# A nanobody against the helices of DksA

The target is DksA, an RNA polymerase-binding transcription factor from Actinomycetes. The site lies on two helical stretches, where small and hydrophobic side chains sit among charged ones.

Target sequence: MDEAAEADPPERPGTDHSAAAERIRRARAEAAALAESLTRQWDGVVDAAALTANDDEHDPEGPTIAWEREQLRAMRERVRRELADLDRADRRLRDGVYWTCEGCQGPIPAERLSARPTARTCIGCA

Starting nanobody: QVQLQESGGGLVQPGGSLRLSCAASGTFLGFFPTGWYRQAPGKERELVASISGSGKIKYAESVEGRFTISRDNVKNTLYLQMNSLKPEDTAMYYCRDILADSWGQGTQVTVSS

Here is the predicted structure of the unmutated complex.
């Protein structure tokens, strides 16, 4: 048994690897749920448009449908970026740099990473 | 940026089979809806099959029972197994990330004697 790992229990705030991994996992699950909601919304927009060709489109609802599709694309891109950021956070955790600011190389406060698991910089460098 | 690359097309006799693949990057197939579309000469591009992030699948009526869409989320690759091919299946086949409205360059499938 490694005495360093077991002798100093909970006064290592914000550097708990297990807690950080769990936060990343939960954030990923939330992003997945949002992605599924966007998929259901997209299916609804496609069904409301009736046909793929839109050949009877006298455009009574055309700009509204186009606007909704564009909003869904924007939301999808935000979710995609969050998923990519979470992959990066997971790599940083594995690489031992999760709590290290990329801007100044100082610590990232534990409270910041608890609120935003994907943060890569301290508040001053953000 | 989503990048999609199709492969697996070719020339096949009626009744034959092909398996198309679409390698994806910049997206997550297990989270976002993707699908296969096709465009025959002189026709509009049409949906062949789609699969949602949660795995809900839709098929065009003309291919149901003959084609099977699937994916491998580890390889981030979308597949289309095409069985009992008919001459009317001749088309350029495209992979699409539906919400990003991103398309691959396509792979040609030609079904002829």
């Amino acid at each position: 048994m490694d005495e360093a790992a077991e002798a100093d229990p909970p006064e290592r705030p914000g550097t708990d690897h297990s807690a950080a991994a769990e936060r990343i996992r939960r954030a990923r699950a939330e992003a997945a749920a949002l992605a599924e909601s966007l998929t259901r919304q997209w299916d609804g927009v496609v069904d409301a448009a009736a046909l793929t060709a839109n050949d009877d489109e006298h455009d009574p609802e055309g700009p509204t449908i186009a606007w909704e599709r564009e909003q869904l694309r924007a939301m999808r891109e935000r979710v995609r970026r969050e998923l990519a950021d979470l992959d990066r956070a997971d790599r940083r955790l594995r690489d031992g740099v999760y709590w290290t600011c990329e801007g100044c190389q100082g610590p990232i406060p534990a409270e910041r990473l608890s609120a935003r698991p994907t943060a890569r910089t301290c508040i001053g460098c953000a | 940026q989503v990048q999609l690359q199709e492969s697996g097309g070719g020339l096949v006799q009626p009744g034959g089979s092909l398996r198309l693949s679409c390698a994806a990057s910049g997206t997550f197939l297990g989270f976002f809806p993707t699908g296969w579309y096709r465009q025959a000469p002189g026709k509009e591009r049409e949906l062949v099959a789609s699969i949602s992030g949660s795995g809900k699948i839709k098929y065009a009526e003309s291919v149901e029972g003959r084609f099977t869409i699937s994916r491998d989320n580890v390889k981030n690759t979308l597949y289309l197994q095409m069985n009992s091919l008919k001459p009317e299946d001749t088309a350029m086949y495209y992979c699409r990330d539906i919400l990003a409205d991103s398309w691959g360059q396509g792979t040609q499938v030609t079904v002829s004697s």

Numbering is sequential along each chain rather than following an antibody scheme. Every structure and every effect on binding described here comes from computation, not experiment. Each step modifies the running best, and replacements always refer to the nanobody, whose three binding loops are CDR1, CDR2 and CDR3.

## The CDR2 edge and neighbouring contacts

S54D + D97S scores far below the starting design. Binder Ser54 hydrogen-bonds to target Glu36, and binder Asp97 forms a salt bridge with target Arg76. The variant has no reliable pose, but aspartate plausibly repels Glu36, and serine cannot replace the lost charge.

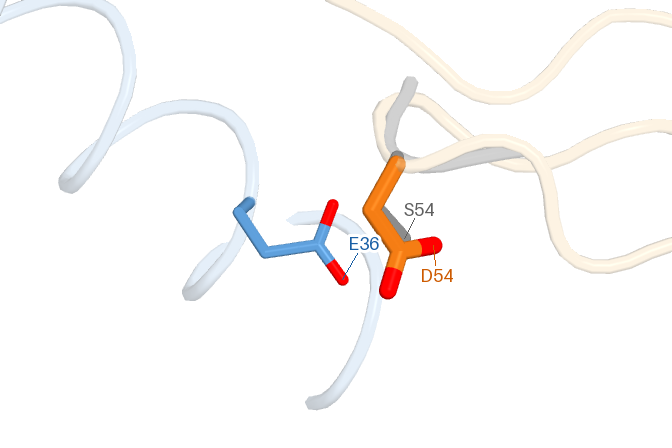
S54D beside target Glu36, laid onto the earlier pose, with the old side chain gray, the new one orange and target residues blue. These views use one predicted model apiece and draw its polar contacts as dashes; the discussion ignores those that don't recur across predictions.

The predicted effect of F28V + S54R is strongly negative. Binder Phe28 rests on target Arg80, Leu83 and Ala84, a surface valine may be too short to cover. Arginine could complement Glu36, but is much bulkier than serine. No dependable pose emerges to separate these effects.

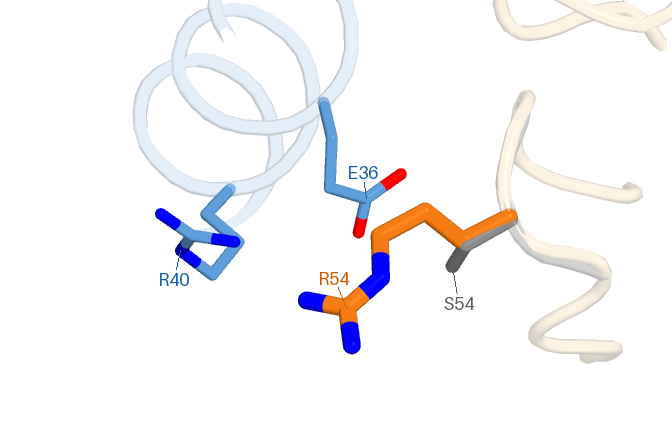
S54R near target Glu36 and Arg40, laid onto the earlier pose.

K58E alone is predicted to be very harmful. Binder Lys58 pairs with target Asp43. The variant's placement is uncertain, but the reversal probably turns attraction into repulsion.

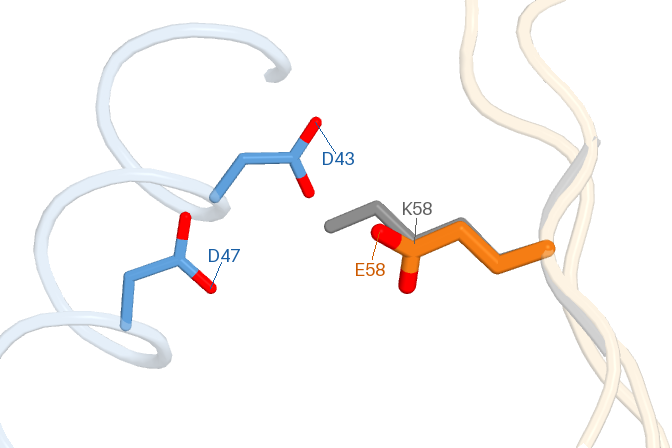
K58E near target Asp43 and Asp47, laid onto the earlier pose.

F32Y + S54N + D97N falls far below the running best in score. Binder Phe32 nestles among target Ala35, Arg76, Val79, Arg80 and Leu83, where an added hydroxyl may fit poorly. The two asparagines alter the hydrogen-bonding group at Glu36 and remove the charge facing Arg76. No convincing pose remains.

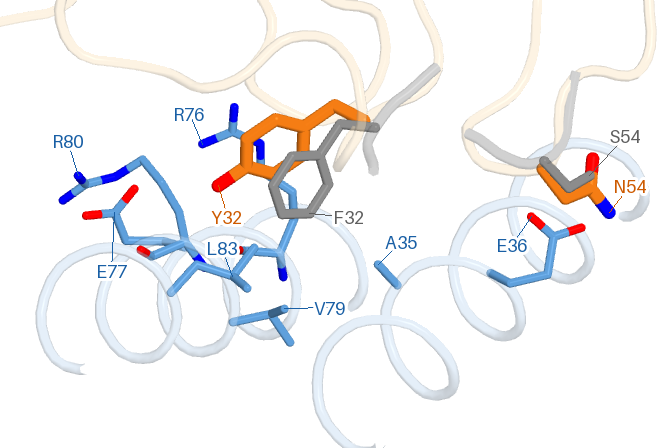
F32Y and S54N with target residues including Glu36, Arg76 and Leu83, laid onto the earlier pose.

For F28M + K58H + A100E, the predicted effect is again strongly negative, with no settled pose. Methionine lacks the flat ring of Phe28, and mostly neutral histidine is a weak partner for target Asp43. Glutamate adds bulk and charge where binder Ala100 touches target Arg76. The starting design remains the running best.

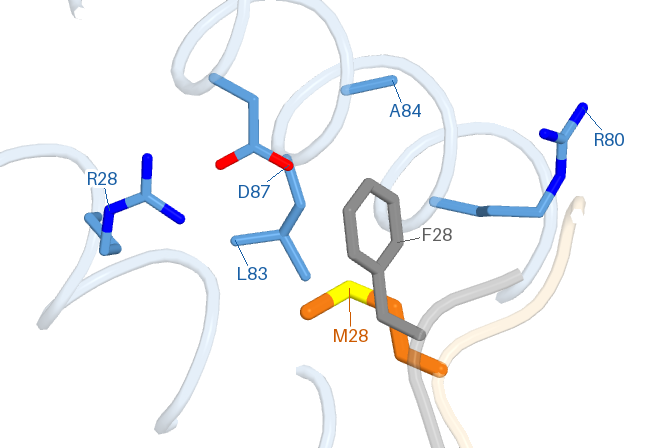
F28M near target Arg80, Leu83 and Ala84.

## The hydrophobic contacts of CDR1 and CDR3

F31Y + K56R + L99M scores above the running best and takes its place. Binder Tyr31 keeps phenylalanine's contacts with target Ala32 and Leu83 and adds Ala35. Arg56 forms a salt bridge with target Glu36, whereas lysine had no steady partner. Met99 retains target Trp42 and Arg76, trades Leu38 for Leu72, and gains a backbone hydrogen bond to Arg73. Binder Ala100 loses its packing on Arg76. Any of the three replacements could contribute to the gain.

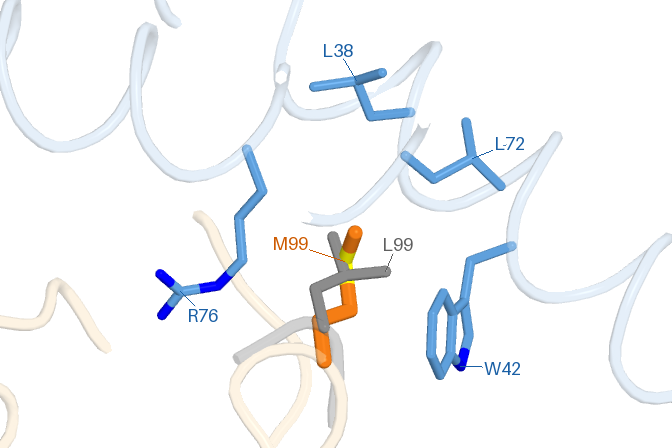
L99M among target Leu38, Trp42, Leu72 and Arg76.

Y31A + P33Y is predicted to be very harmful and leaves the pose unresolved. Alanine removes the ring lying on target Ala32, Ala35 and Leu83, while tyrosine may crowd target Thr39, which binder Pro33 only grazes.

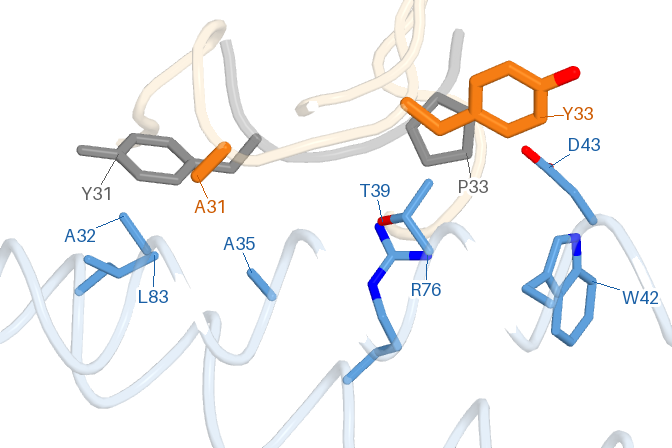
Y31A and P33Y with target residues including Ala32, Thr39 and Leu83.

Y31L + F32R + S52D scores far below the running best, without a trustworthy pose. Two aromatic rings go at once, and arginine puts a positive charge between target Arg76 and Arg80, a likely mismatch. Aspartate also adds charge where binder Ser52 brushes target Thr39.

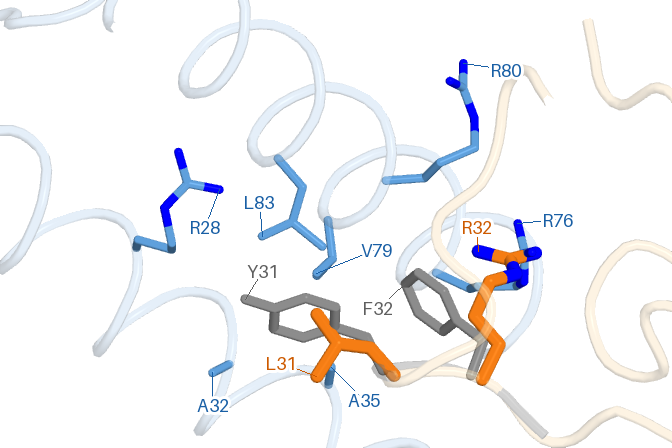
Y31L and F32R near target Ala32, Arg76, Arg80 and Leu83, laid onto the earlier pose.

G26K + Y31I + G53N has a large negative predicted effect. Binder Gly26 and Gly53 lightly touch target Arg80 and Glu36, respectively. Lysine may repel Arg80, asparagine may restrict CDR2, and branched isoleucine may cover less than the tyrosine ring. The uncertain pose leaves all three possibilities open.

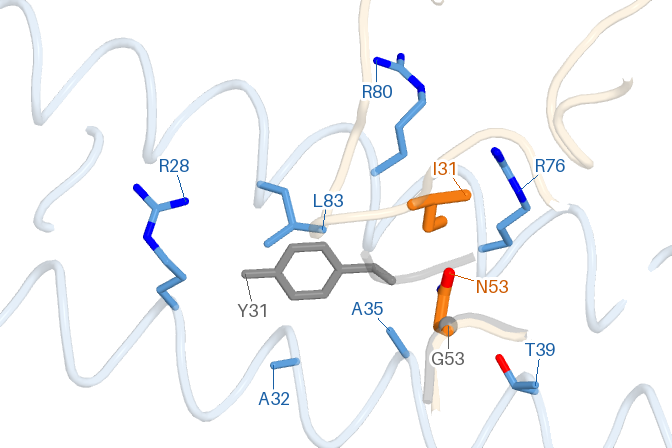
Y31I and G53N near target Ala32, Ala35, Thr39 and Leu83, laid onto the earlier pose.

On its own, M99F is predicted to be very harmful. Binder Met99 fits against target Trp42, Leu72 and Arg76, whereas the variant cannot be placed reliably. Since leucine also packs here, the space seems to suit an aliphatic chain better than a rigid ring.

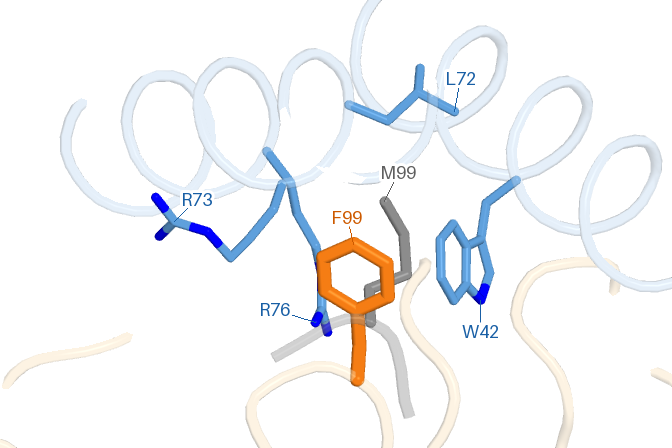
M99F among target Trp42, Leu72, Arg73 and Arg76.

## The rim near Arg80, Arg73 and Thr39

G26N is predicted to be helpful and joins the running best. Like glycine, the binder's new asparagine only skims target Arg80, so the contacts do not explain the gain.

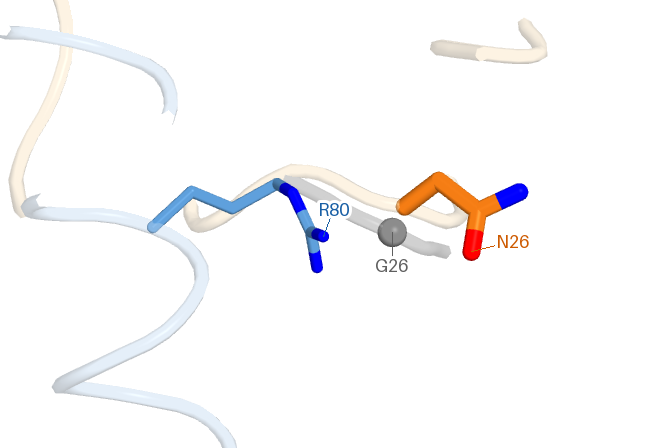
G26N beside target Arg80.

Y31F + S52D + D101F scores far below this new running best, and its pose is undetermined. Phenylalanine at binder position 31 was compatible with the starting interface, so suspicion falls more on the other replacements. One adds negative charge near target Thr39, and the other removes it from beside target Arg73, which binder Asp101 now touches only lightly.

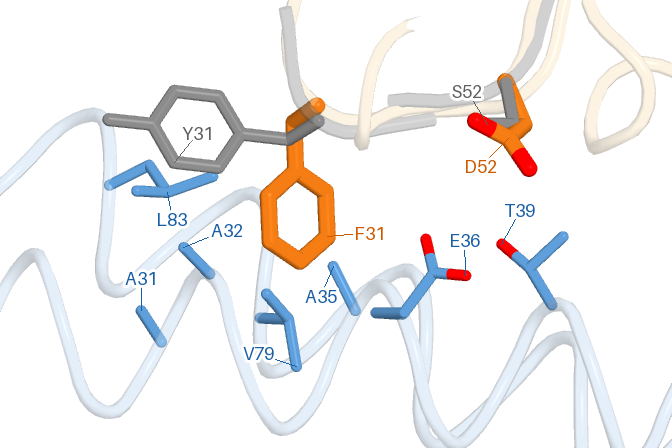
Y31F and S52D near target Ala32, Glu36, Thr39 and Leu83, laid onto the earlier pose.

The predicted effect of F28W + D101S is strongly negative. Binder Ser101 packs against target Arg73, but Trp28 keeps no steady contact where phenylalanine covered target Arg80, Leu83 and Ala84. Three other binder contacts disappear: Thr27's hydrogen bond to Arg76, Phe32's packing on Leu83, and a salt bridge that Arg56 makes with Asp43 at this stage. The larger ring may be displacing CDR1.

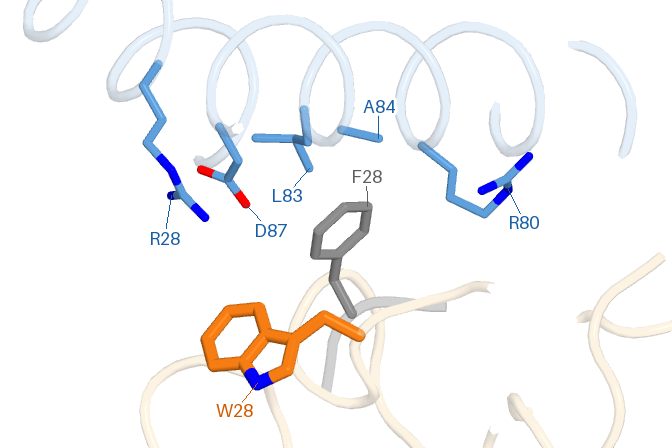
F28W near target Arg80, Leu83 and Ala84.

L29I + P33K scores above the running best, and both replacements are carried forward. Neither leucine nor isoleucine at binder position 29 has a steady target contact. Lys33, however, turns proline's glancing touch on target Thr39 into packing and forms a salt bridge with target Asp43. That is the likelier source of the gain, though it is not tested alone. Binder Arg56 also ends up near the like charge of target Arg40.

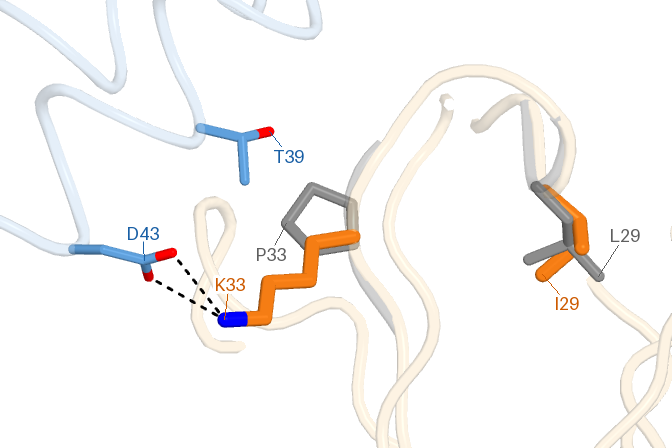
P33K and L29I, with target Thr39 and Asp43.

## Around Trp42, Arg76 and Leu83

I98M is predicted to be very harmful, and no clear pose survives. Binder Ile98 by now makes only slight contact with target Trp42, so direct contacts explain little. Its branched shape may help support CDR3.

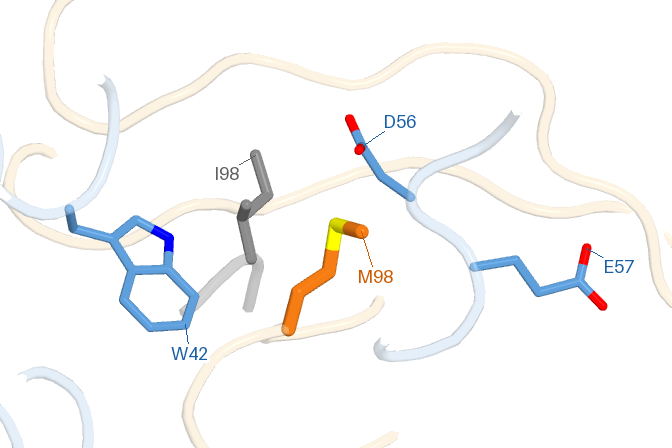
I98M near target Trp42, Asp56 and Glu57.

With D97R, the score drops far below the running best. The variant has no reliable placement, but the binder exchanges its salt bridge to target Arg76 for a like charge. Serine and asparagine here also appeared in low-scoring variants, consistent with a preference for an acid.

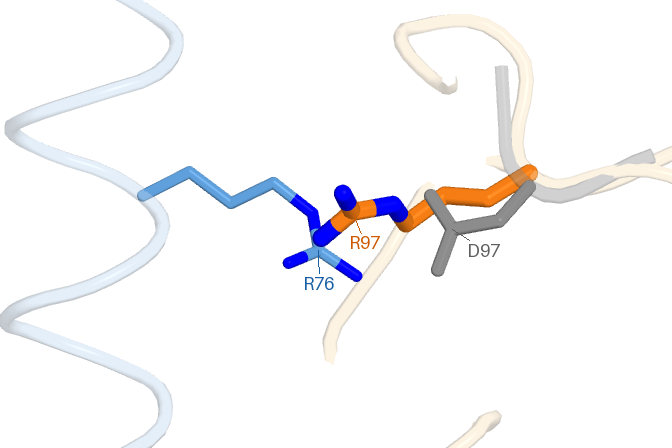
D97R facing target Arg76, laid onto the earlier pose.

F32Y + R56E + A100F has a strongly negative predicted effect and an unresolved pose. Tyrosine again brings a hydroxyl into binder Phe32's niche. Glutamate replaces Arg56's attraction to target Glu36 with probable repulsion, even if it might suit target Arg40. Phenylalanine may crowd target Arg73 and Arg76, which binder Ala100 just brushes.

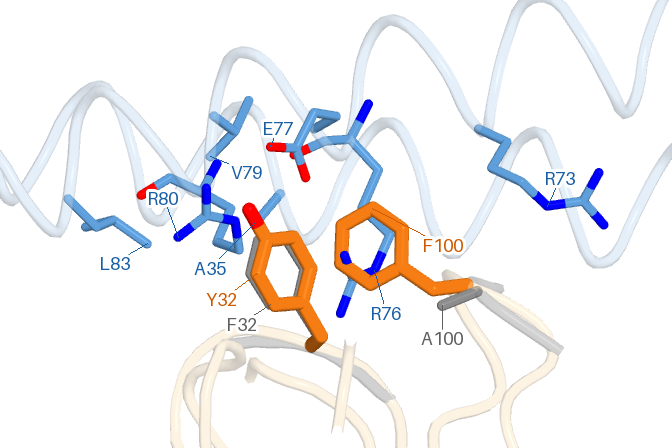
F32Y and A100F near target Arg73, Arg76, Arg80 and Leu83, laid onto the earlier pose.

Y31M + K33E scores far below the running best, with no dependable pose. The binder gives up the ring on target Ala32 and Leu83 and reverses the charge facing target Asp43. The reversal echoes K58E, though either replacement could matter.

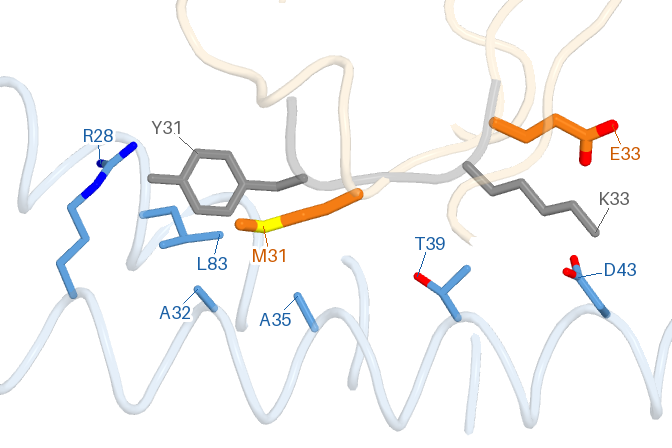
Y31M and K33E with target residues including Ala32, Thr39, Asp43 and Leu83.

F28V by itself is predicted to be very harmful. Valine makes no steady contact with the target, abandoning Arg80, Leu83 and Ala84. This replacement could therefore account for the earlier result with F28V + S54R, leaving the effect of S54R unknown.

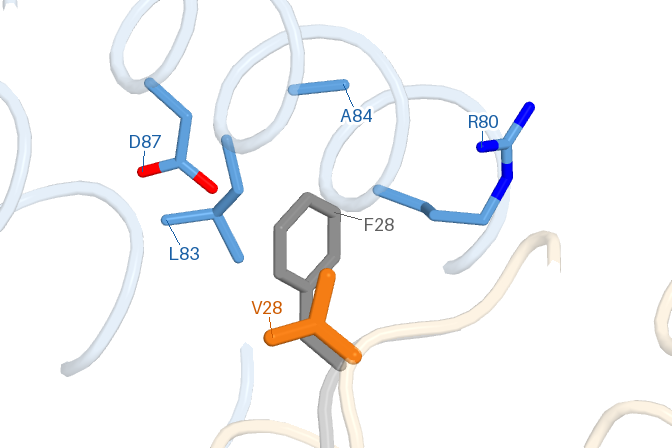
F28V near target Arg80, Leu83 and Ala84.

## The whole interface

The best design carries G26N + L29I + F31Y + P33K + K56R + L99M. It scores far above the starting nanobody, and its interface is predicted with confidence.

Final nanobody: QVQLQESGGGLVQPGGSLRLSCAASNTFIGYFKTGWYRQAPGKERELVASISGSGRIKYAESVEGRFTISRDNVKNTLYLQMNSLKPEDTAMYYCRDIMADSWGQGTQVTVSS

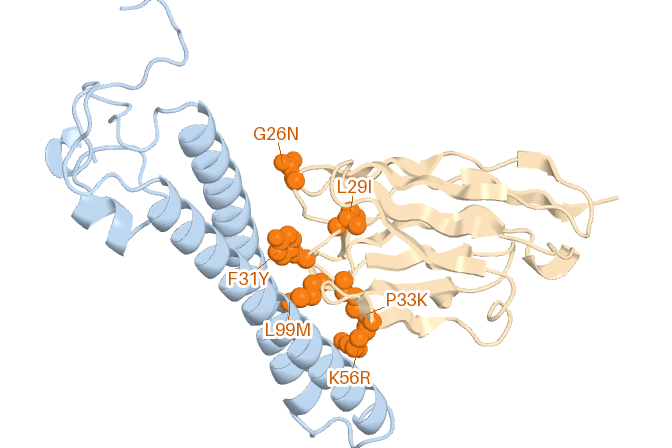
The final complex, with the target pale blue, the binder pale orange and side chains that differ from the start as orange spheres.

The predictions favor three CDR1 rings around target Leu83: phenylalanine at binder positions 28 and 32, and tyrosine, or perhaps phenylalanine, at 31. In CDR3, they favor a flexible hydrophobic chain such as Met99 against target Leu38, Trp42, Leu72 and Arg76, with isoleucine retained at 98.

Around this packing, the predictions favor complementary polar groups. Target Arg76 takes a salt bridge from binder Asp97 and a hydrogen bond from Thr27. Target Glu36 pairs with the small binder Ser54 and with Arg56, and target Asp43 with binder Lys33. Asparagine is preferred to glycine at 26, for reasons the contacts do not reveal.

The predictions argue against shrinking Phe28, placing phenylalanine at 99, putting a positive charge at 97, or turning acids toward Glu36 and Asp43, including at position 58. Enlarging Phe28 and altering Phe32 also look risky, although those replacements were only tried in combination with others.